Fitting a helical minibinder to KhpA

How do you grip a protein surface that is partly oily and partly polar? This site on KhpA, an RNA-binding protein from the Terrabacteria group, posed that problem. Its helices mixed methionine, leucine, isoleucine and proline with threonine, asparagine and charged residues. Covering the oily groups is generally favorable, but polar groups that lose their water need new partners.

The target sequence was: MAINYDVLIKNMVTPLVLHPEDVLVKTLADDGNELAIQVLVHEDDLGRVIGKGGKIASAIRTIVYAGASKEGKHVRIDIDAF

The starting binder, 71 residues long, was: SKRKKLIKKNALEFFGSYMEIMKDYKNSPDAKSPKTLKRIKRVKKGVKAIFKFLLKLDPDFDFIKKLIKKV

A model of the two together, with the target as the first chain:
Amino acid sequence: MAINYDVLIKNMVTPLVLHPEDVLVKTLADDGNELAIQVLVHEDDLGRVIGKGGKIASAIRTIVYAGASKEGKHVRIDIDAF
Amino acid sequence: SKRKKLIKKNALEFFGSYMEIMKDYKNSPDAKSPKTLKRIKRVKKGVKAIFKFLLKLDPDFDFIKKLIKKV
């Protein structure tokens, strides 16, 4: 039914990291059509979430975007470290 | 379809990263420690959550059945 993007993204990211307690998923903006989400991780974990050649971050975005498309939304995901 | 293929490709990439992490934990000197077993369990939970989400998007994703067998 409705997708909880914060929960989905946190579930995808937390298993990748050494510091799961430092994973923060924050909605920066939501105007009903466009959704901006920031993912913050420990600096030691950023490379794990990005992946070689950015492949893991790209996979996260593609999976989330597929869900967003079913809801008629455009989602932007920024992945950063503290 | 082209969209289904893209989703499948990226799900396989993401699953591959989880399997690599699991392999590293299982091959580590402390593989049987409670800390490492907890991390393995967390990876398995993450895989299952992604499978559930993907099957909700399209119940006919047959590749999910094959991935479940590997977990």
């Amino acid at each position: 039914m409705a997708i909880n993007y914060d929960v989905l993204i946190k579930n995808m990211v937390t298993p990748l990291v050494l510091h799961p307690e430092d994973v923060l998923v924050k909605t920066l903006a939501d105007d009903g059509n466009e959704l901006a989400i920031q993912v913050l991780v420990h600096e030691d974990d950023l490379g794990r979430v990005i992946g070689k050649g950015g492949k893991i971050a790209s996979a996260i975005r593609t999976i989330v975007y597929a869900g967003a498309s079913k809801e008629g939304k455009h989602v932007r995901i920024d992945i950063d470290a503290f | 379809s082209k969209r289904k293929k893209l989703i499948k490709k990226n799900a396989l990439e993401f699953f591959g990263s989880y399997m690599e992490i699991m392999k590293d934990y299982k091959n580590s000197p402390d593989a049987k420690s409670p800390k490492t077993l907890k991390r393995i369990k967390r990876v398995k939970k993450g895989v299952k959550a992604i499978f559930k989400f993907l099957l909700k998007l399209d119940p006919d994703f047959d590749f999910i059945k094959k991935l479940i067998k590997k977990v």

All structures and outcomes here were predicted by computer, and none was measured in an experiment. The binder met the target with two helices. Each step made one or more swaps in the working design, meaning the best binder up to that point, and was judged against it.

1. Y25E replaced a tyrosine on the binder's first helix that only grazed target L18. From what the model said, the swap likely had no effect on binding. The glutamate found no lasting partner, while binder R39 moved its hydrogen bonding from the backbone of target L18 to that of P15 and L16. The ring apparently contributed little in this design, and the swap was not kept.

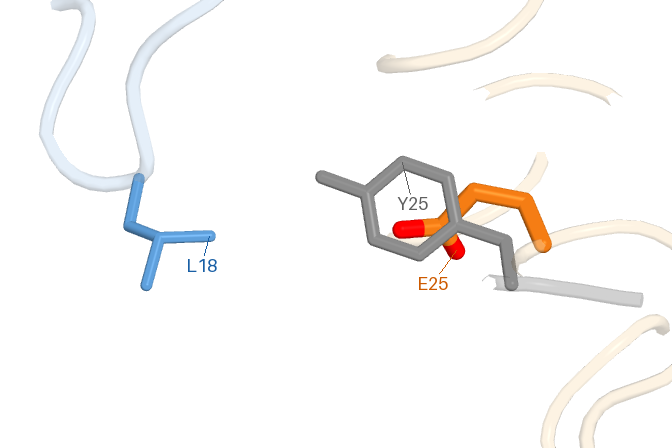
Y25E is shown beside target L18, with the old side chain gray, the new one orange and the target's residues blue. Each close-up shows one of several predicted models, with close polar atoms joined by dashes; the text goes by what most predictions agree on, which may be fewer bonds.

2. I21P changed a first-helix isoleucine that rested on target L16. Owing to this swap, the predicted complex weakened, so isoleucine stayed. The proline made no stable contact. Proline also lacks the backbone hydrogen that a helix uses to hold itself together, so the cost may have come from disturbing the helix.

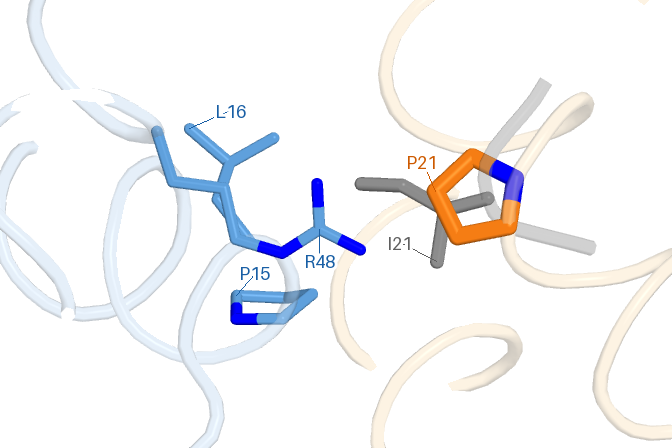
I21P is shown with target P15, L16 and R48.

3. E13M exchanged a first-helix glutamate, which lay against target K55, for an uncharged methionine. Predicted affinity was similar to the working design's, and glutamate remained. Methionine lay against the same lysine, suggesting that a negative charge was not essential here.

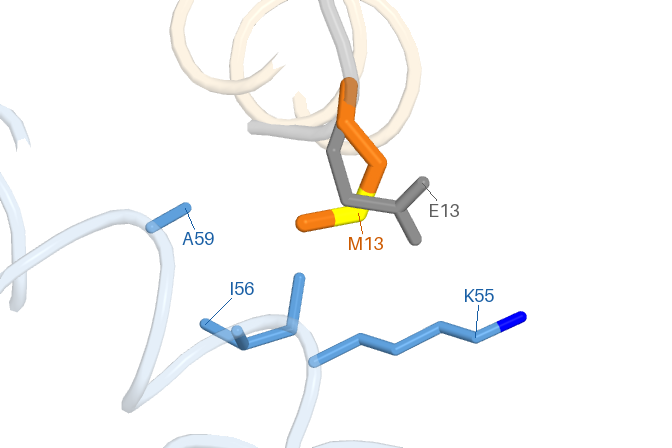
E13M is shown with target K55, I56 and A59.

4. I50Y put tyrosine on the second helix, where isoleucine touched target M12. The variant probably bound much less strongly, according to the model, and was discarded. It could not be placed reliably on the target, so its contacts were unknown. Plausibly, the large ring and its polar tip did not fit this oily spot.

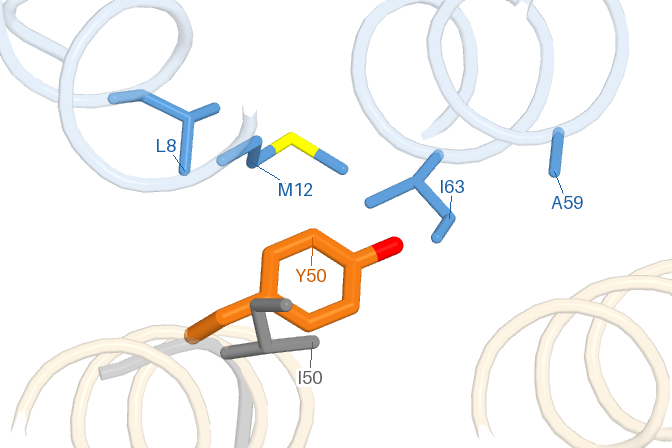
I50Y is shown with the variant laid onto the earlier design's pose, near target L8, M12, A59 and I63.

5. I7S shortened a first-helix isoleucine that leaned on target A66. Computationally, this binder bound less favorably than the working design, which was retained. The binder shifted, bringing the serine against target P15, and binder N10, E13 and F14 lost their respective contacts with target A59, K55 and I56. The isoleucine may have helped hold the helix in position.

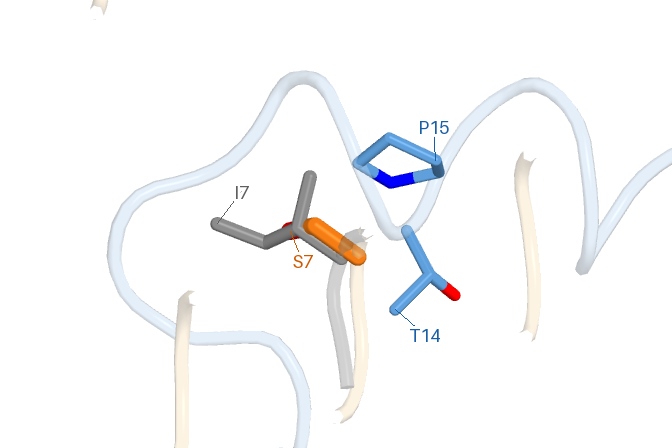
I7S is shown with the old binder laid onto the new pose, near target T14 and P15.

6. Let's talk about G46K, at a second-helix glycine that scarcely reached target N11 and P15. It helped predicted binding greatly, and the variant became the working design. The lysine settled against both residues and hydrogen-bonded to target T14. Its long carbon chain likely filled empty space while its amine suited the polar surroundings. Other contacts rearranged too: binder I21 reached target R48 and binder R39 gained hydrogen bonds to the target backbone, while binder Y18 lost one and binder F14 left target I56 and I60.

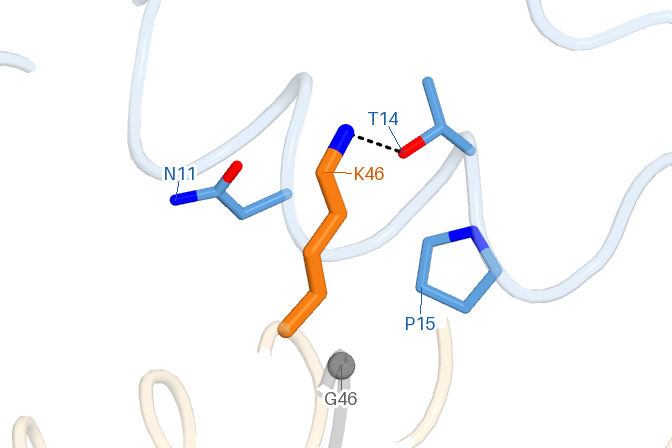
G46K is shown with target N11, T14 and P15.

7. E13D shortened the glutamate, which by now formed a salt bridge with target K55. The model suggested that binding was likely unchanged, and the swap was set aside. Aspartate only brushed target K55, I56 and A59. As with methionine earlier, the result implied that this charge pair was worth little, perhaps because water competes well for such groups.

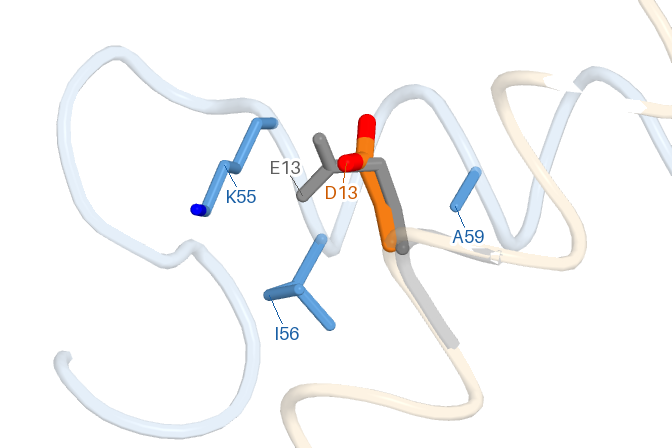
E13D is shown with target K55, I56 and A59.

8. I21T, V43I and L57E came together. Binder I21 had touched target L16 and R48. On the second helix, V43 had touched target P15, and L57 had nestled among target M1, A66, G67 and K70. With these swaps, the modelled complex weakened sharply, and none was kept. No dependable binding arrangement emerged. A charge in the leucine's largely nonpolar niche was one possible cause, but the three effects could not be separated.

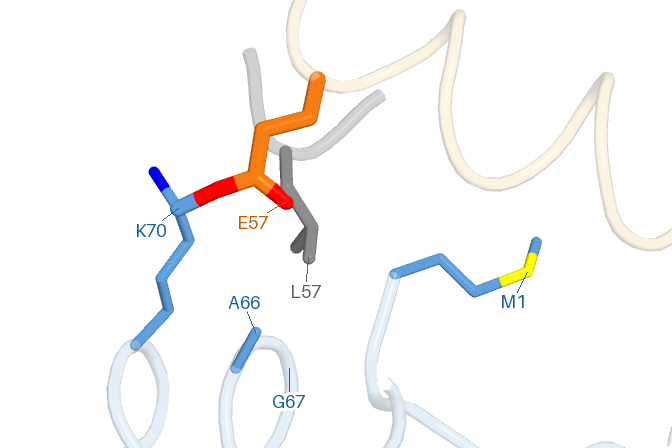
L57E is shown with target M1, A66, G67 and K70.

9. L57T changed only that leucine, in its niche of target M1, A66, G67 and K70. Predicted affinity was lower than the working design's, so leucine stayed. Threonine preserved the contact and backbone hydrogen bond with target K70 but lost the other three partners, and binder F53 and K56 lost touch with target M1. The site seemed to favor leucine's longer, oilier side chain.

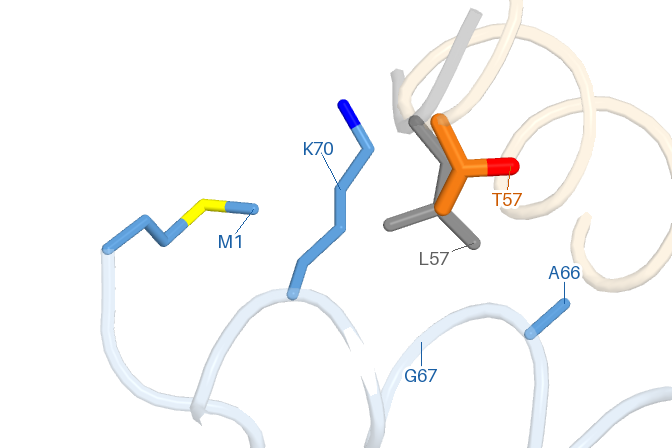
L57T is shown with target M1, A66, G67 and K70.

10. F14L removed a first-helix aromatic ring that sat on target M12 and L16. The variant was predicted to bind about as strongly and was not adopted. Leucine touched target A59 instead, while binder Y18 picked up target M12 and P15, and binder I21 and R39 gave up some contacts. The gains and losses may have roughly cancelled.

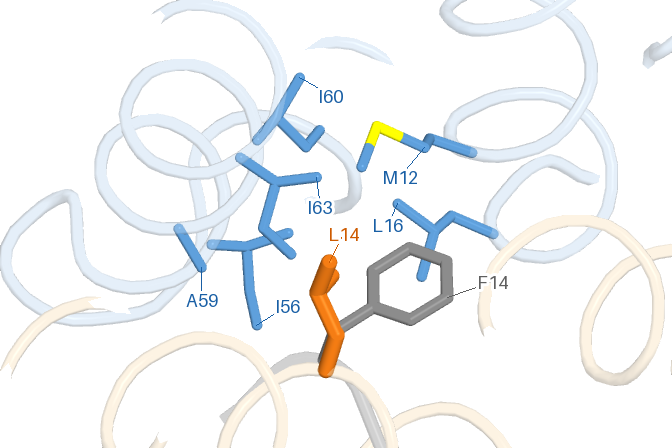
F14L is shown with target M12, L16, I56, A59, I60 and I63.

11. I21A trimmed the isoleucine lying against target L16 and R48. In the computation, this binder bound more favorably than the working design and took its place. Alanine still touched target L16. Binder Y25 now rested on target L18 and hydrogen-bonded to the backbone of target V17. Binder R39 traded two hydrogen bonds for a salt bridge with target E21, and binder I7 loosened from target A66. A small residue that, unlike proline, suits a helix may have let its neighbors settle better.

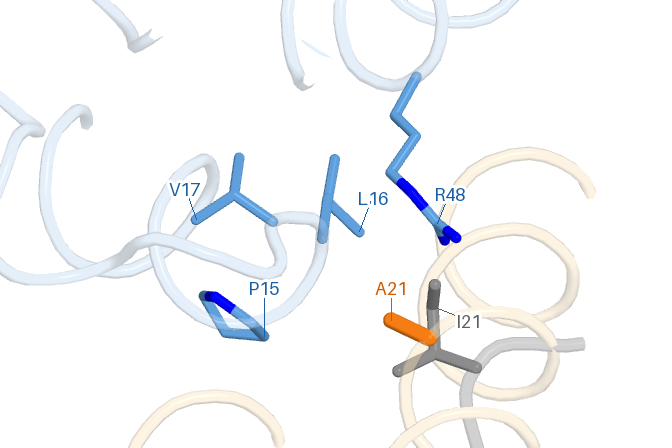
I21A is shown with target P15, L16, V17 and R48.

12. Consider K46Y, which replaced the lysine then touching target N11 and T14 and hydrogen-bonding to N11. It hurt predicted binding, and lysine was retained. Tyrosine covered target N11, T14 and P15 but made no hydrogen bond, and binder F53 lost target M1. Filling the space was apparently only part of what the flexible lysine offered.

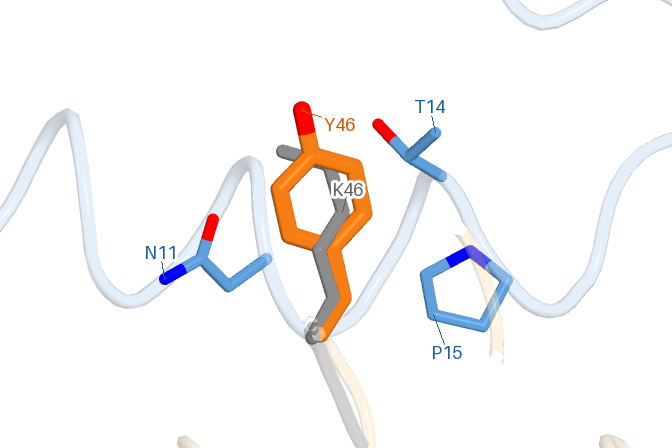
K46Y is shown with target N11, T14 and P15.

13. L6H placed histidine where a first-helix leucine met target T62. Going by the model, it likely made no difference to binding, so leucine remained. Histidine met the same threonine, whose mixed polar and nonpolar character may suit either partner.

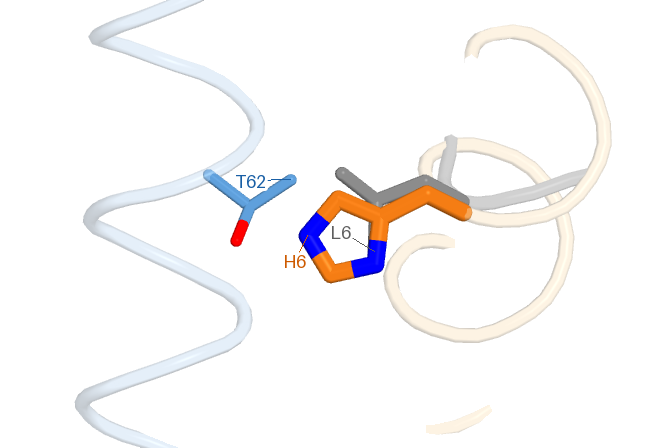
L6H is shown with target T62.

14. S17G, R39K and I50V were made at once. On the first helix, S17 had touched target I56. On the second, R39 had touched target P20 and paired with target E21, while I50 had touched target N11 and M12. Owing to these swaps, the predicted complex strengthened, and all three entered the working design. Glycine made only glancing contact, while lysine and valine kept their predecessors' partners. Binder Y18 and K46 gained target P15, and binder D24 gained target L18. Smaller side chains may have allowed a closer fit, though no single swap could be credited.

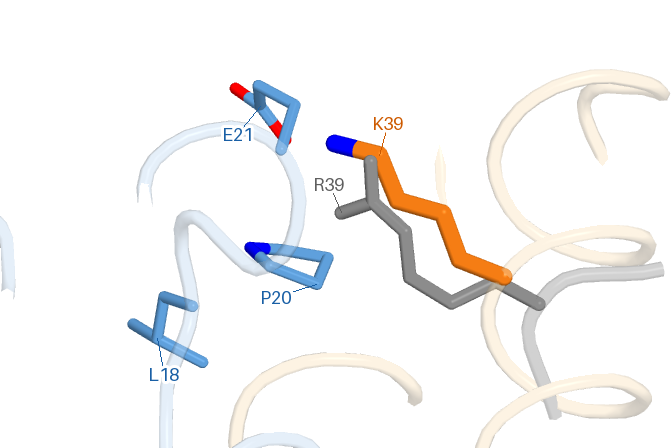
R39K is shown with target L18, P20 and E21.

15. F14V, G17W and E20Y all altered the first helix. Binder F14 had rested on target M12 and L16, binder G17 had skimmed target P15, L16 and I56, and binder E20 had just reached target R48. Expected affinity was far lower than the working design's, and the swaps were dropped. The model found no convincing way to seat this variant. Tryptophan may have crowded the interface, or valine left a gap, but neither was tested alone.

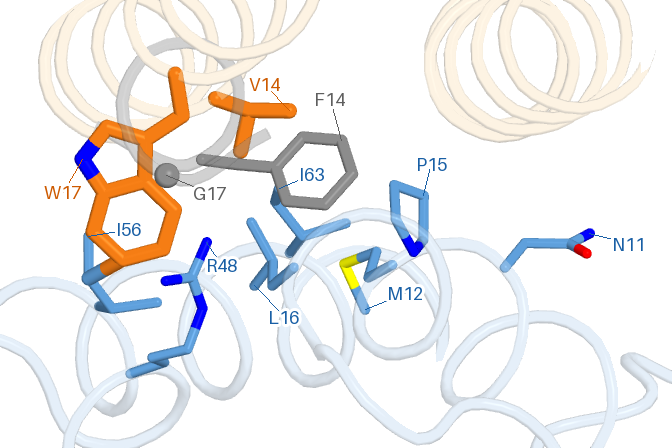
F14V and G17W are shown with target N11, M12, P15, L16, R48, I56 and I63.

16. I7P, V43R and L57N spanned both helices. Binder I7 had lightly brushed target T62 and A66, binder V43 had sat on target P15, and binder L57 had contacted target M1, A66, G67 and K70. By prediction, the variant probably bound far less strongly, and it was not kept. Proline had no lasting contact, and asparagine held only target K70. Arginine kept target P15 and added a hydrogen bond to the backbone of target V17, but binder Y18, D24 and K39 each lost a contact. A disturbed helix and lost nonpolar packing could both have contributed.

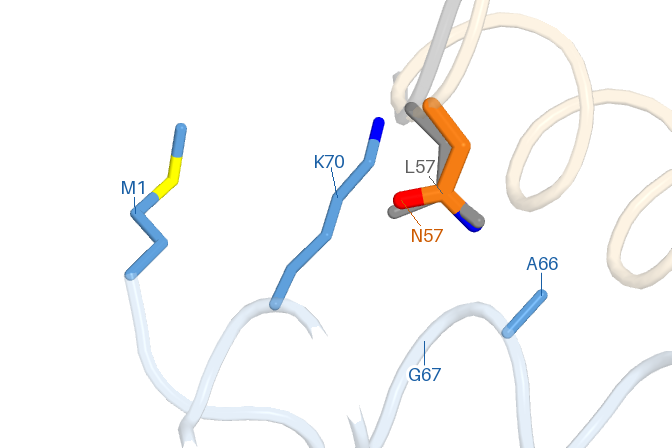
L57N is shown with target M1, A66, G67 and K70.

The best design overall came from step 14. It carried S17G, I21A, R39K, G46K and I50V, had a confidently modelled interface, and was predicted to bind far better than the start.

Its sequence was: SKRKKLIKKNALEFFGGYMEAMKDYKNSPDAKSPKTLKKIKRVKKKVKAVFKFLLKLDPDFDFIKKLIKKV

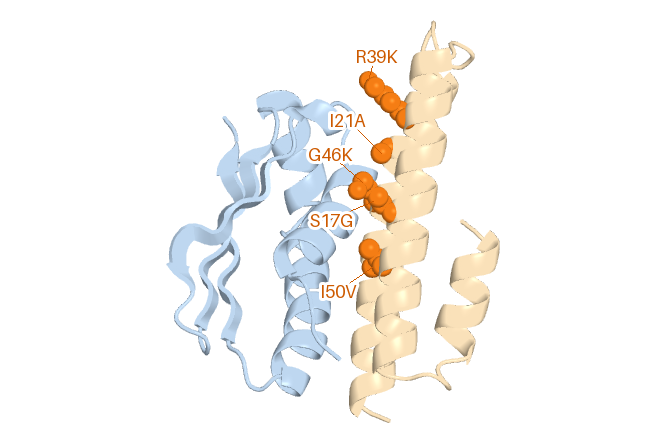
The final complex is shown with the target pale blue, the binder pale orange and the side chains that differ from the start as orange spheres.

So what did KhpA want from a binder? The predictions favored a nonpolar core with polar links around it. In that core, binder F14, Y18, V43, V47 and V50 covered target M12, P15 and L16, while binder F53, L54 and L57 covered the patch around target M1, I63 and A66. Leucine did better than threonine at binder position 57. The clearest single gain came from lysine at 46, which could both pack and hydrogen-bond beside target N11 and T14.

The predictions also favored compact residues: alanine at binder position 21 and, as a set, glycine at 17, lysine at 39 and valine at 50. Positions 6 and 13 tolerated the alternatives tried, and 14 accepted leucine. The choices they disfavored were proline at 21, tyrosine at 50 or in place of lysine at 46, and small polar side chains at 7 or 57.